The binder covers a patch of strands and loops on a Roseovarius protein of the sarcosine oxidase gamma subunit family. The strands present aromatic and aliphatic side chains, with polar and charged groups close by.

Target sequence: MVELKPSTPTTRLLPVETAGVRMREAGFGPLTLVMPYRGRDEALAAALEAAHALDWPETGRMTGTTERGILWFGRAQALLIGLVPDDGLTAQAALVNQSDAWAVIEMQGDRAAEALARLTPVDLRPGVFGVGHTVRTEVGHMAASLTRSGESTYMVMVFRAFAHTAVHELGAALEGVAARHGR

Starting minibinder, 70 residues: SKEEKIIKLLDKLKKYMSEDEYDNFLYQLSNAKTPKEKVAFLDFYIDFYEDFGFDKDFIDILKQLKKELS

Backbone model:
Amino acid sequence: MVELKPSTPTTRLLPVETAGVRMREAGFGPLTLVMPYRGRDEALAAALEAAHALDWPETGRMTGTTERGILWFGRAQALLIGLVPDDGLTAQAALVNQSDAWAVIEMQGDRAAEALARLTPVDLRPGVFGVGHTVRTEVGHMAASLTRSGESTYMVMVFRAFAHTAVHELGAALEGVAARHGR
Amino acid sequence: SKEEKIIKLLDKLKKYMSEDEYDNFLYQLSNAKTPKEKVAFLDFYIDFYEDFGFDKDFIDILKQLKKELS
């Protein structure tokens, strides 16, 4: 019997829990890269607000939620999360479907930041990297987008091709945290 | 021809990527339907990797592919 639902980037690898941190693949729904055409930044922001009630994100920020939001995703570009973009946005921006292009790994738990600190140079202290903050960085030598989506919740995004490596590296970091605290 | 140049550039990119990476890149590129969308995706892809000090030749091939697809 063939499985009817599509496999995910981390199929059969997640969810797992180690050191009080649950690691799972996030179900973001649709992902769309949004890049305003030259001179259209203000018109795009207005169209986005009108169609979806979302504000264009400031640099390094997420607007909305991981279920329905928009994430800063590099210079003059953002990733729309959890909804199909209104066709009217195409007048102001290039829209590129990204829905199966990324592995999105949620880490939830009080020790998630400690595990991530083993793999990334980013200063993860709450006063520096708050809820709704996002950054492009290395995580385990992989180019990644790292977002703090809740007080003890982080989203690690890597290209789909790196899904298994990402799970392995994050898992190893969590085992290191477990060893340090369980002894 | 322009098509031949694009094919040669894609073949050059293969040398910098695993098979899975290349397949994912082609998938992402295929999701960009118009020339403007393809340029936008390649701008994103170049920007995403440039900050991490990736191979200059790899980045240059991506920039040339962007030029041919624009």
């Amino acid at each position: 019997m063939v499985e009817l639902k599509p496999s995910t980037p981390t199929t059969r690898l997640l969810p797992v829990e180690t050191a009080g941190v649950r690691m799972r693949e996030a179900g973001f729904g649709p992902l769309t890269l949004v890049m305003p055409y030259r001179g259209r930044d203000e018109a795009l922001a207005a169209a986005l607000e009108a169609a979806h009630a979302l504000d264009w994100p400031e640099t390094g920020r997420m607007t909305g939620t991981t279920e329905r939001g928009i994430l800063w995703f590099g210079r003059a570009q953002a990733l729309l999360i959890g909804l199909v973009p209104d066709d009217g946005l195409t007048a102001q921006a290039a829209l590129v479907n990204q829905s199966d292009a990324w592995a999105v790994i949620e880490m939830q738990g009080d020790r998630a930041a400690e595990a991530l600190a083993r793999l990334t140079p980013v200063d993860l202290r709450p006063g520096v990297f708050g809820v709704g903050h996002t950054v492009r960085t290395e995580v385990g030598h992989m180019a990644a987008s790292l977002t703090r989506s809740g007080e003890s919740t982080y989203m690690v995004m890597v290209f789909r091709a790196f899904a298994h490596t990402a799970v392995h590296e994050l898992g190893a970091a969590l085992e290191g945290v477990a060893a340090r605290h369980g002894r | 021809s322009k098509e031949e140049k694009i094919i040669k550039l894609l073949d050059k990119l293969k040398k910098y990527m695993s098979e899975d990476e290349y397949d994912n890149f082609l998938y992402q590129l295929s999701n960009a339907k118009t020339p403007k969308e393809k340029v936008a995706f390649l701008d994103f892809y170049i920007d995403f990797y440039e900050d991490f000090g990736f191979d200059k030749d790899f980045i240059d091939i991506l920039k040339q592919l962007k030029k041919e697809l624009s």

Helix 3 of the binder lays F44 and F48 against the target's W102 and F159, while its D47 and D51 form salt bridges with the target's R136. Helix 2 makes hydrogen bonds along the target's N97 to A101 segment. All structures and outcomes here are computed predictions, not assay measurements.

Judged against the starting design, F48M confers diminished predicted binding. The phenylalanine, on helix 3, lies against the target's W102, R136, A143, A144 and F159, whereas methionine loses W102 and A144. A slender, flexible chain probably fills this site less well than a ring, and F48 stays.

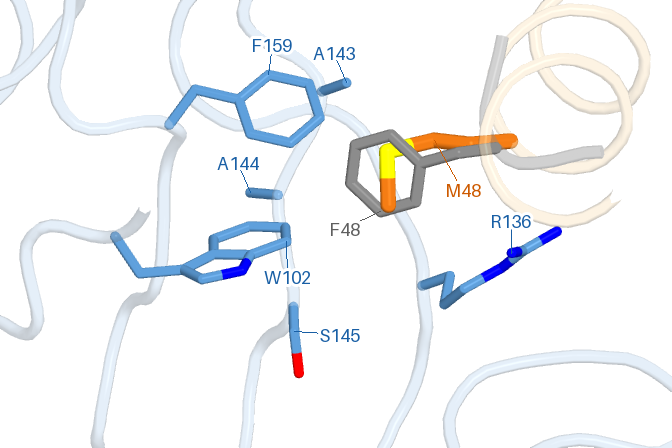
F48M, with the old side chain in gray, the new one in orange and target residues including W102, R136 and F159 in blue. These views use one predicted model apiece and draw its polar contacts as dashes; a bond that most other predictions lack is treated as absent in the text.

The F44Q substitution severely compromises predicted affinity. One turn away on helix 3, F44 nestles among the target's L33, F73, Q77, W102 and F159. With glutamine, the binder cannot be placed reliably, plausibly because a polar amide is costly to bury in such greasy surroundings.

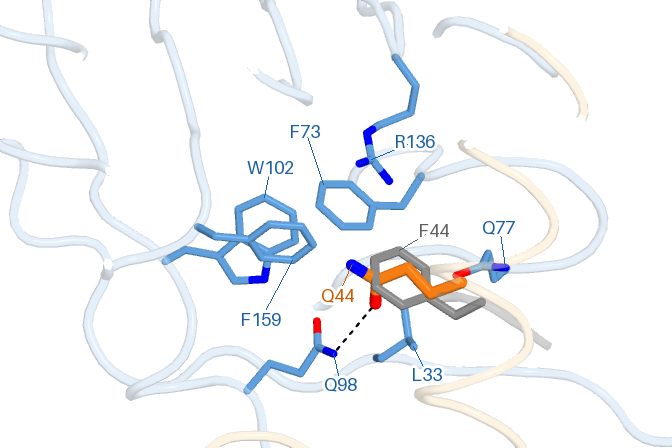
F44Q among the target's L33, F73, Q77, W102 and F159.

In the Y27R variant, the modelled interaction is weakened. The helix 2 tyrosine rests on the target's D100 and A101, but arginine only grazes D100, and the binder's N31 loses its hydrogen bond to the target's N97. A nearby opposite charge does not guarantee a salt bridge.

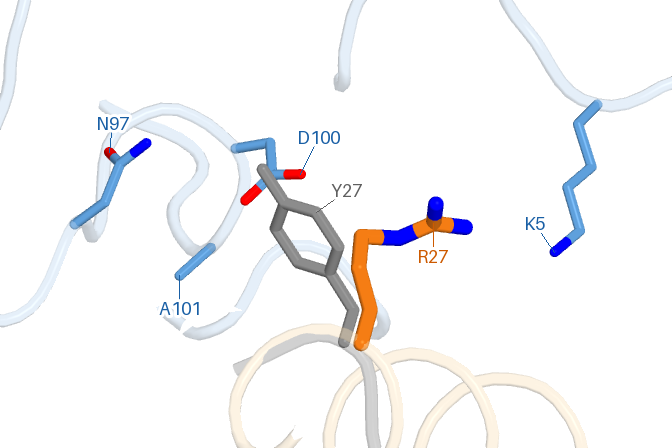
Y27R near the target's N97, D100 and A101.

With F41I, the binder is predicted to grip the target far worse. F41, on helix 3, only brushes the target's L33 and Q98. Isoleucine meets the target's V96, but the binder's A32 and N31 lose their packing against target residues V96 and N97. Its branch next to the backbone may suit the helix poorly and disturb these neighbours.

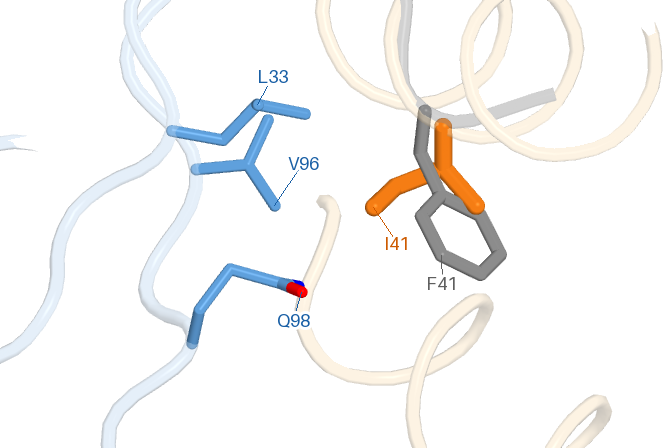
F41I beside the target's L33, V96 and Q98.

Against the best design so far, still the starting sequence, N31L confers weaker predicted binding. This helix 2 asparagine lies against the target's N97 and hydrogen bonds to its backbone. Leucine's side chain cannot make that bond and scarcely reaches N97, which may explain the loss.

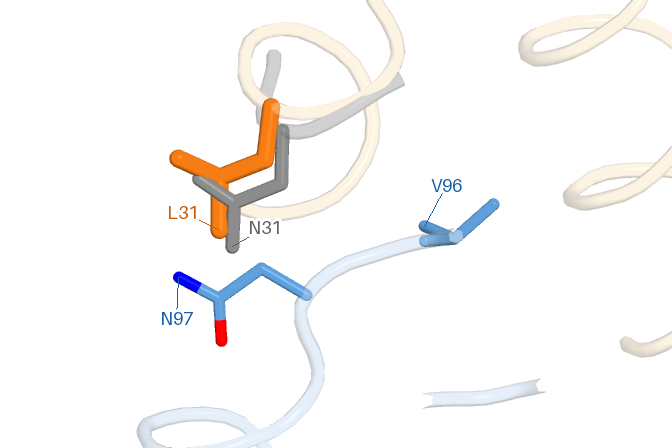
N31L beside the target's V96 and N97.

The N24Q substitution, also on helix 2, lowers predicted affinity. Glutamine keeps the hydrogen bond to the backbone of the target's A101 and adds contact with its R160. However, the binder's N31 loses its hydrogen bond and its A32 leaves the target's V96, suggesting that the longer chain shifts the helix.

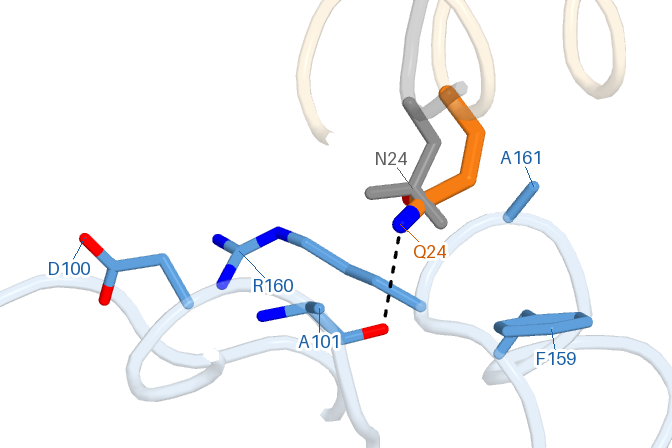
N24Q near the target's A101 and R160.

In the F52L variant, the computed interaction is weakened. F52, on helix 3, covers the target's T137, E138 and A143, and leucine gives up E138. New contacts form elsewhere, but the binder's Q28 and N31 lose their hydrogen bonds to the target, so the cost may arise partly on helix 2.

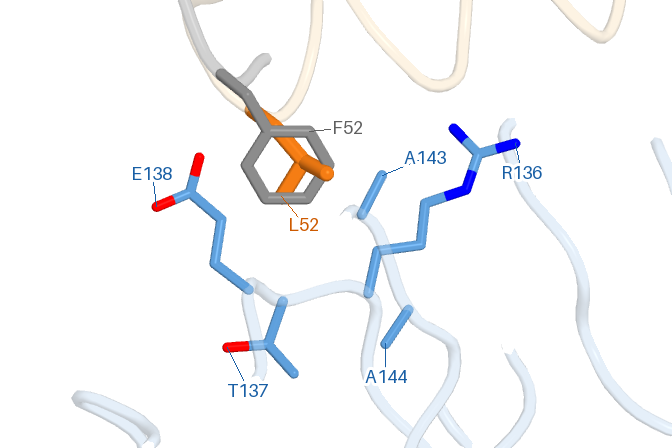
F52L against the target's T137, E138 and A143.

With D43Y, the binder is expected to grip the target better. The helix 3 aspartate contacts the target's M35, while tyrosine reaches both M35 and R75. Hydrogen bonds also appear from the binder's A40 backbone to the target's Q77, and from the binder's D47 to the target's R75 backbone. A neutral ring probably suits the methionine better than a carboxylate does and helps seat the helix. D43Y is carried forward.

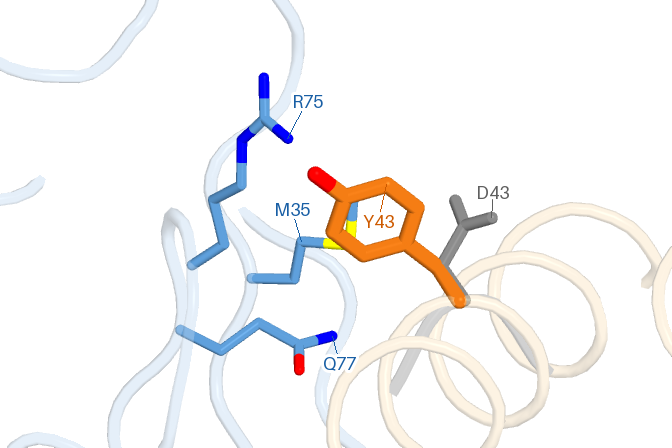
D43Y beside the target's M35, R75 and Q77.

Judged against the design carrying D43Y, K36A confers essentially no change in predicted binding. Lysine and alanine both touch the target's Y37 from helix 3, so the long charged chain seems dispensable. The substitution is not adopted.

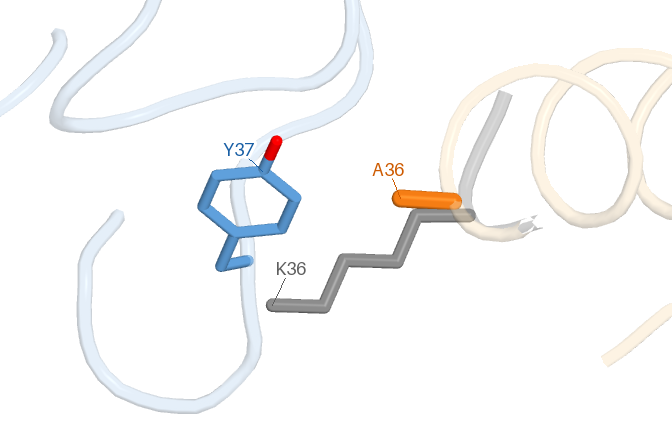
K36A next to the target's Y37.

The Y27R substitution, now made alongside D43Y, spares predicted affinity. Here tyrosine touches and hydrogen bonds to the target's D100. Arginine forms a salt bridge with D100 and bonds to its backbone, but also approaches the target's positive R160. The bridge, absent earlier, may offset this repulsion and the loss of the ring. Y27 stays.

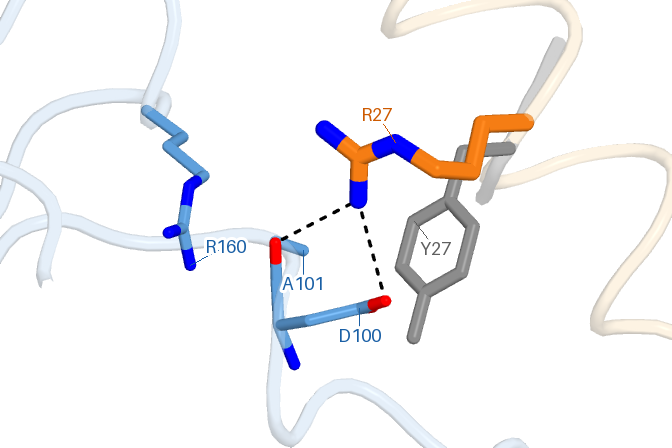
Y27R near the target's D100, A101 and R160.

In the N31I variant, the modelled interaction is greatly weakened. Like leucine, isoleucine forfeits the hydrogen bond to the target's N97 backbone and hardly meets that residue. The bond between the binder's A40 and the target's Q77 also disappears. Both replacements point to a preference for the small polar amide.

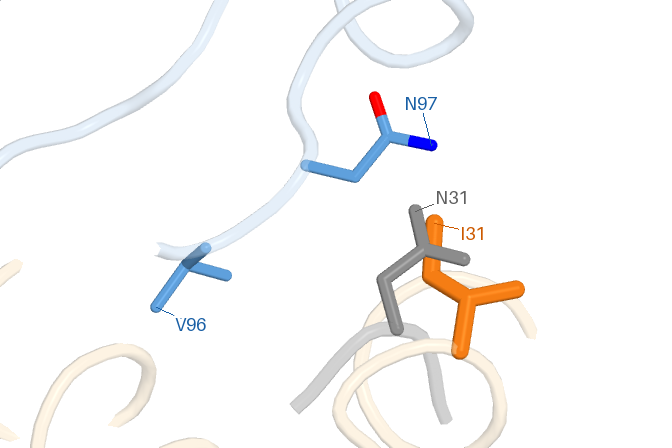
N31I beside the target's V96 and N97.

With A32G, the binder is predicted to grip the target about as well as before. This loop alanine leans on the target's V96, which glycine only skims, while the binder's Y27 gains contact with the target's A101. The methyl group appears to matter little, and A32 remains.

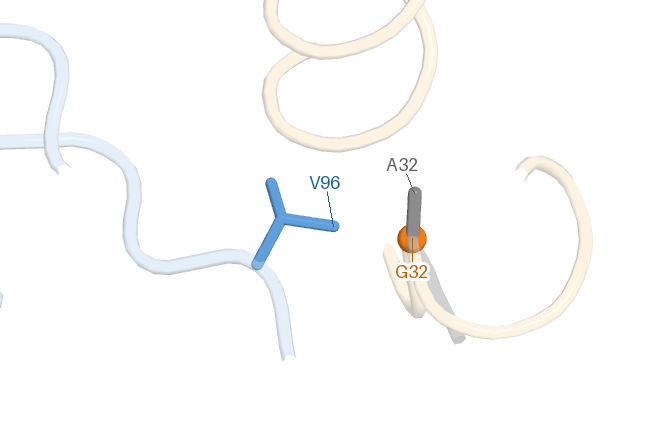
A32G next to the target's V96.

Compared with the best design so far, F41L confers improved predicted binding. The phenylalanine makes only glancing contact with the target's L33, V96 and Q98, whereas leucine settles against V96. The binder's D47 and D51 gain packing against the target's R75 and R136, respectively, although some contacts elsewhere lapse. Isoleucine also reached V96, so that contact alone cannot explain the gain. Leucine's more distant branch may fit the helix better, but only leucine is tested with D43Y present. F41L is carried forward.

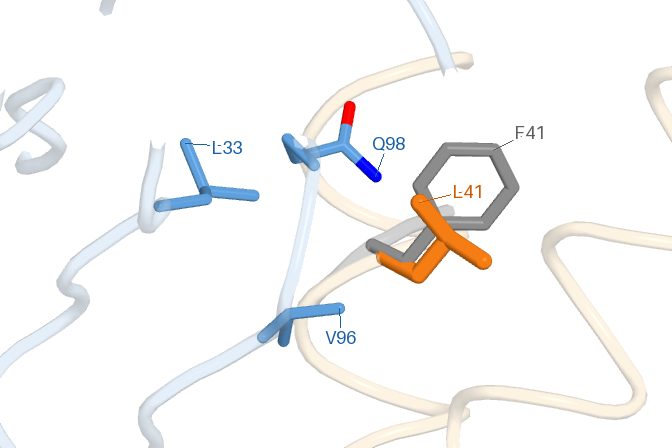
F41L beside the target's L33, V96 and Q98.

The F52L substitution, repeated with D43Y and F41L in place, leaves predicted affinity about the same. Leucine again loses the target's E138 while keeping its R136, T137 and A143. This time no helix 2 hydrogen bond is lost, which may account for the tolerance. F52 is retained.

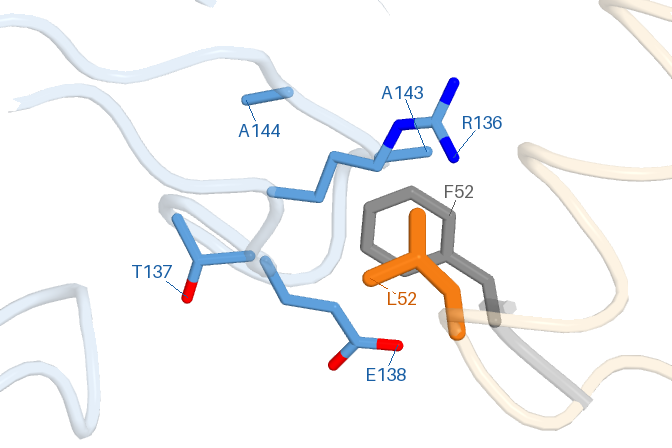
F52L against the target's R136, T137, E138 and A143.

In the Q28M variant, the computed interaction is preserved. The helix 2 glutamine hydrogen bonds to the target's Q98 and touches its A101, while methionine lies along Q98, D100 and A101. Broader packing, with renewed contact between the binder's Y27 and the target's D100, may compensate for the missing bond. Q28 stays.

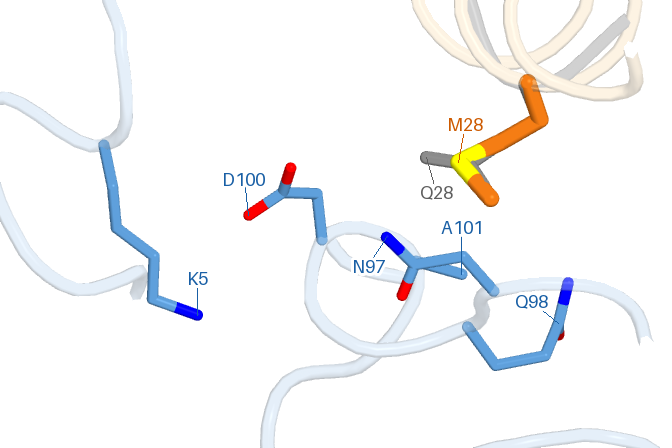
Q28M near the target's Q98, D100 and A101.

With F48I, the binder is expected to grip the target worse. Isoleucine keeps the ring's contacts with the target's R136 and F159 but misses W102 and A143. As with methionine, being hydrophobic seems insufficient without the ring's shape.

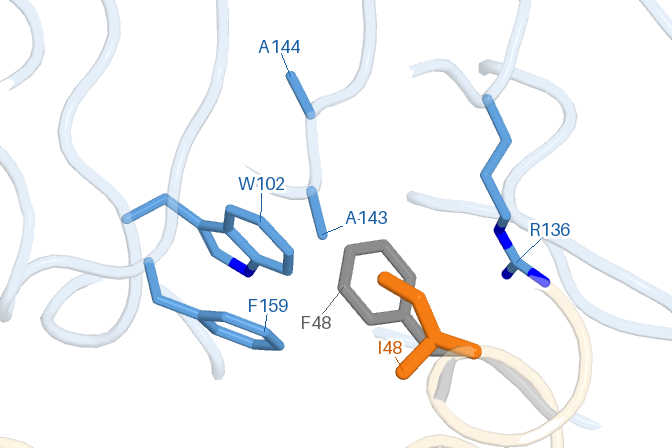
F48I among the target's W102, R136, A143 and F159.

Judged against the best design so far, F48E confers greatly diminished predicted binding. No dependable arrangement of the complex emerges, so new contacts cannot be read. Putting a charge where the ring meets the target's W102 and F159 probably costs more than pairing with its R136 could repay.

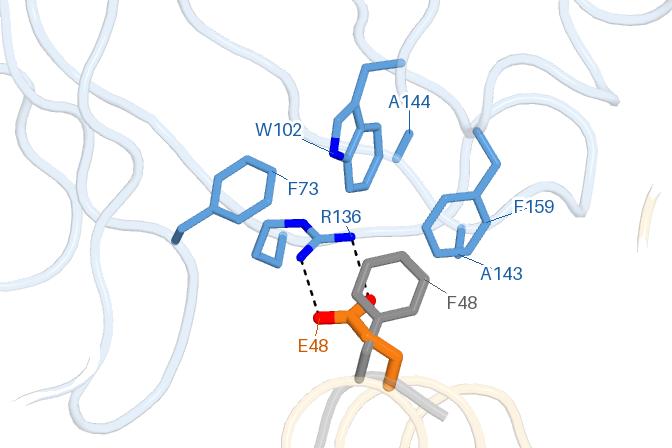
F48E among the target's F73, W102, R136 and F159.

The best design overall carries D43Y and F41L. Its interface is modelled with confidence, and it is predicted to bind far better than the starting design.

Final sequence: SKEEKIIKLLDKLKKYMSEDEYDNFLYQLSNAKTPKEKVALLYFYIDFYEDFGFDKDFIDILKQLKKELS

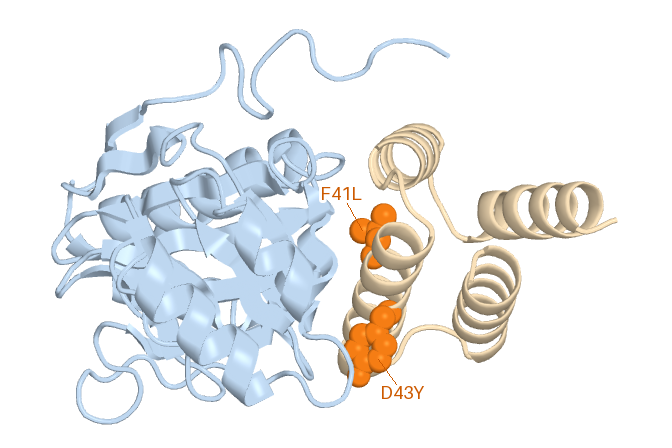
The whole final complex, with the target in pale blue, the binder in pale orange and the substituted side chains L41 and Y43 as orange spheres.

The predictions favor a binder anchored through helix 3, with phenylalanines at positions 44 and 48 against the target's W102 and F159. Beside them, they favor tyrosine at binder position 43, spanning the target's M35 and R75, and leucine at 41, against the target's V96. The binder's D47 and D51 keep their salt bridges to the target's R136, although no variant tests them.

On helix 2, asparagine is preferred over the replacements tried at binder positions 24 and 31, even though neither is a prominent contact in the final model. Binder positions 28, 32 and 36 tolerate the substitutions tried, while tolerance at 27 and 52 depends on the rest of the design. The changes to avoid most, by these predictions, are a polar or charged side chain in place of either central phenylalanine and isoleucine at 31 or 41. Even a hydrophobic replacement for the ring at 48 is expected to weaken binding.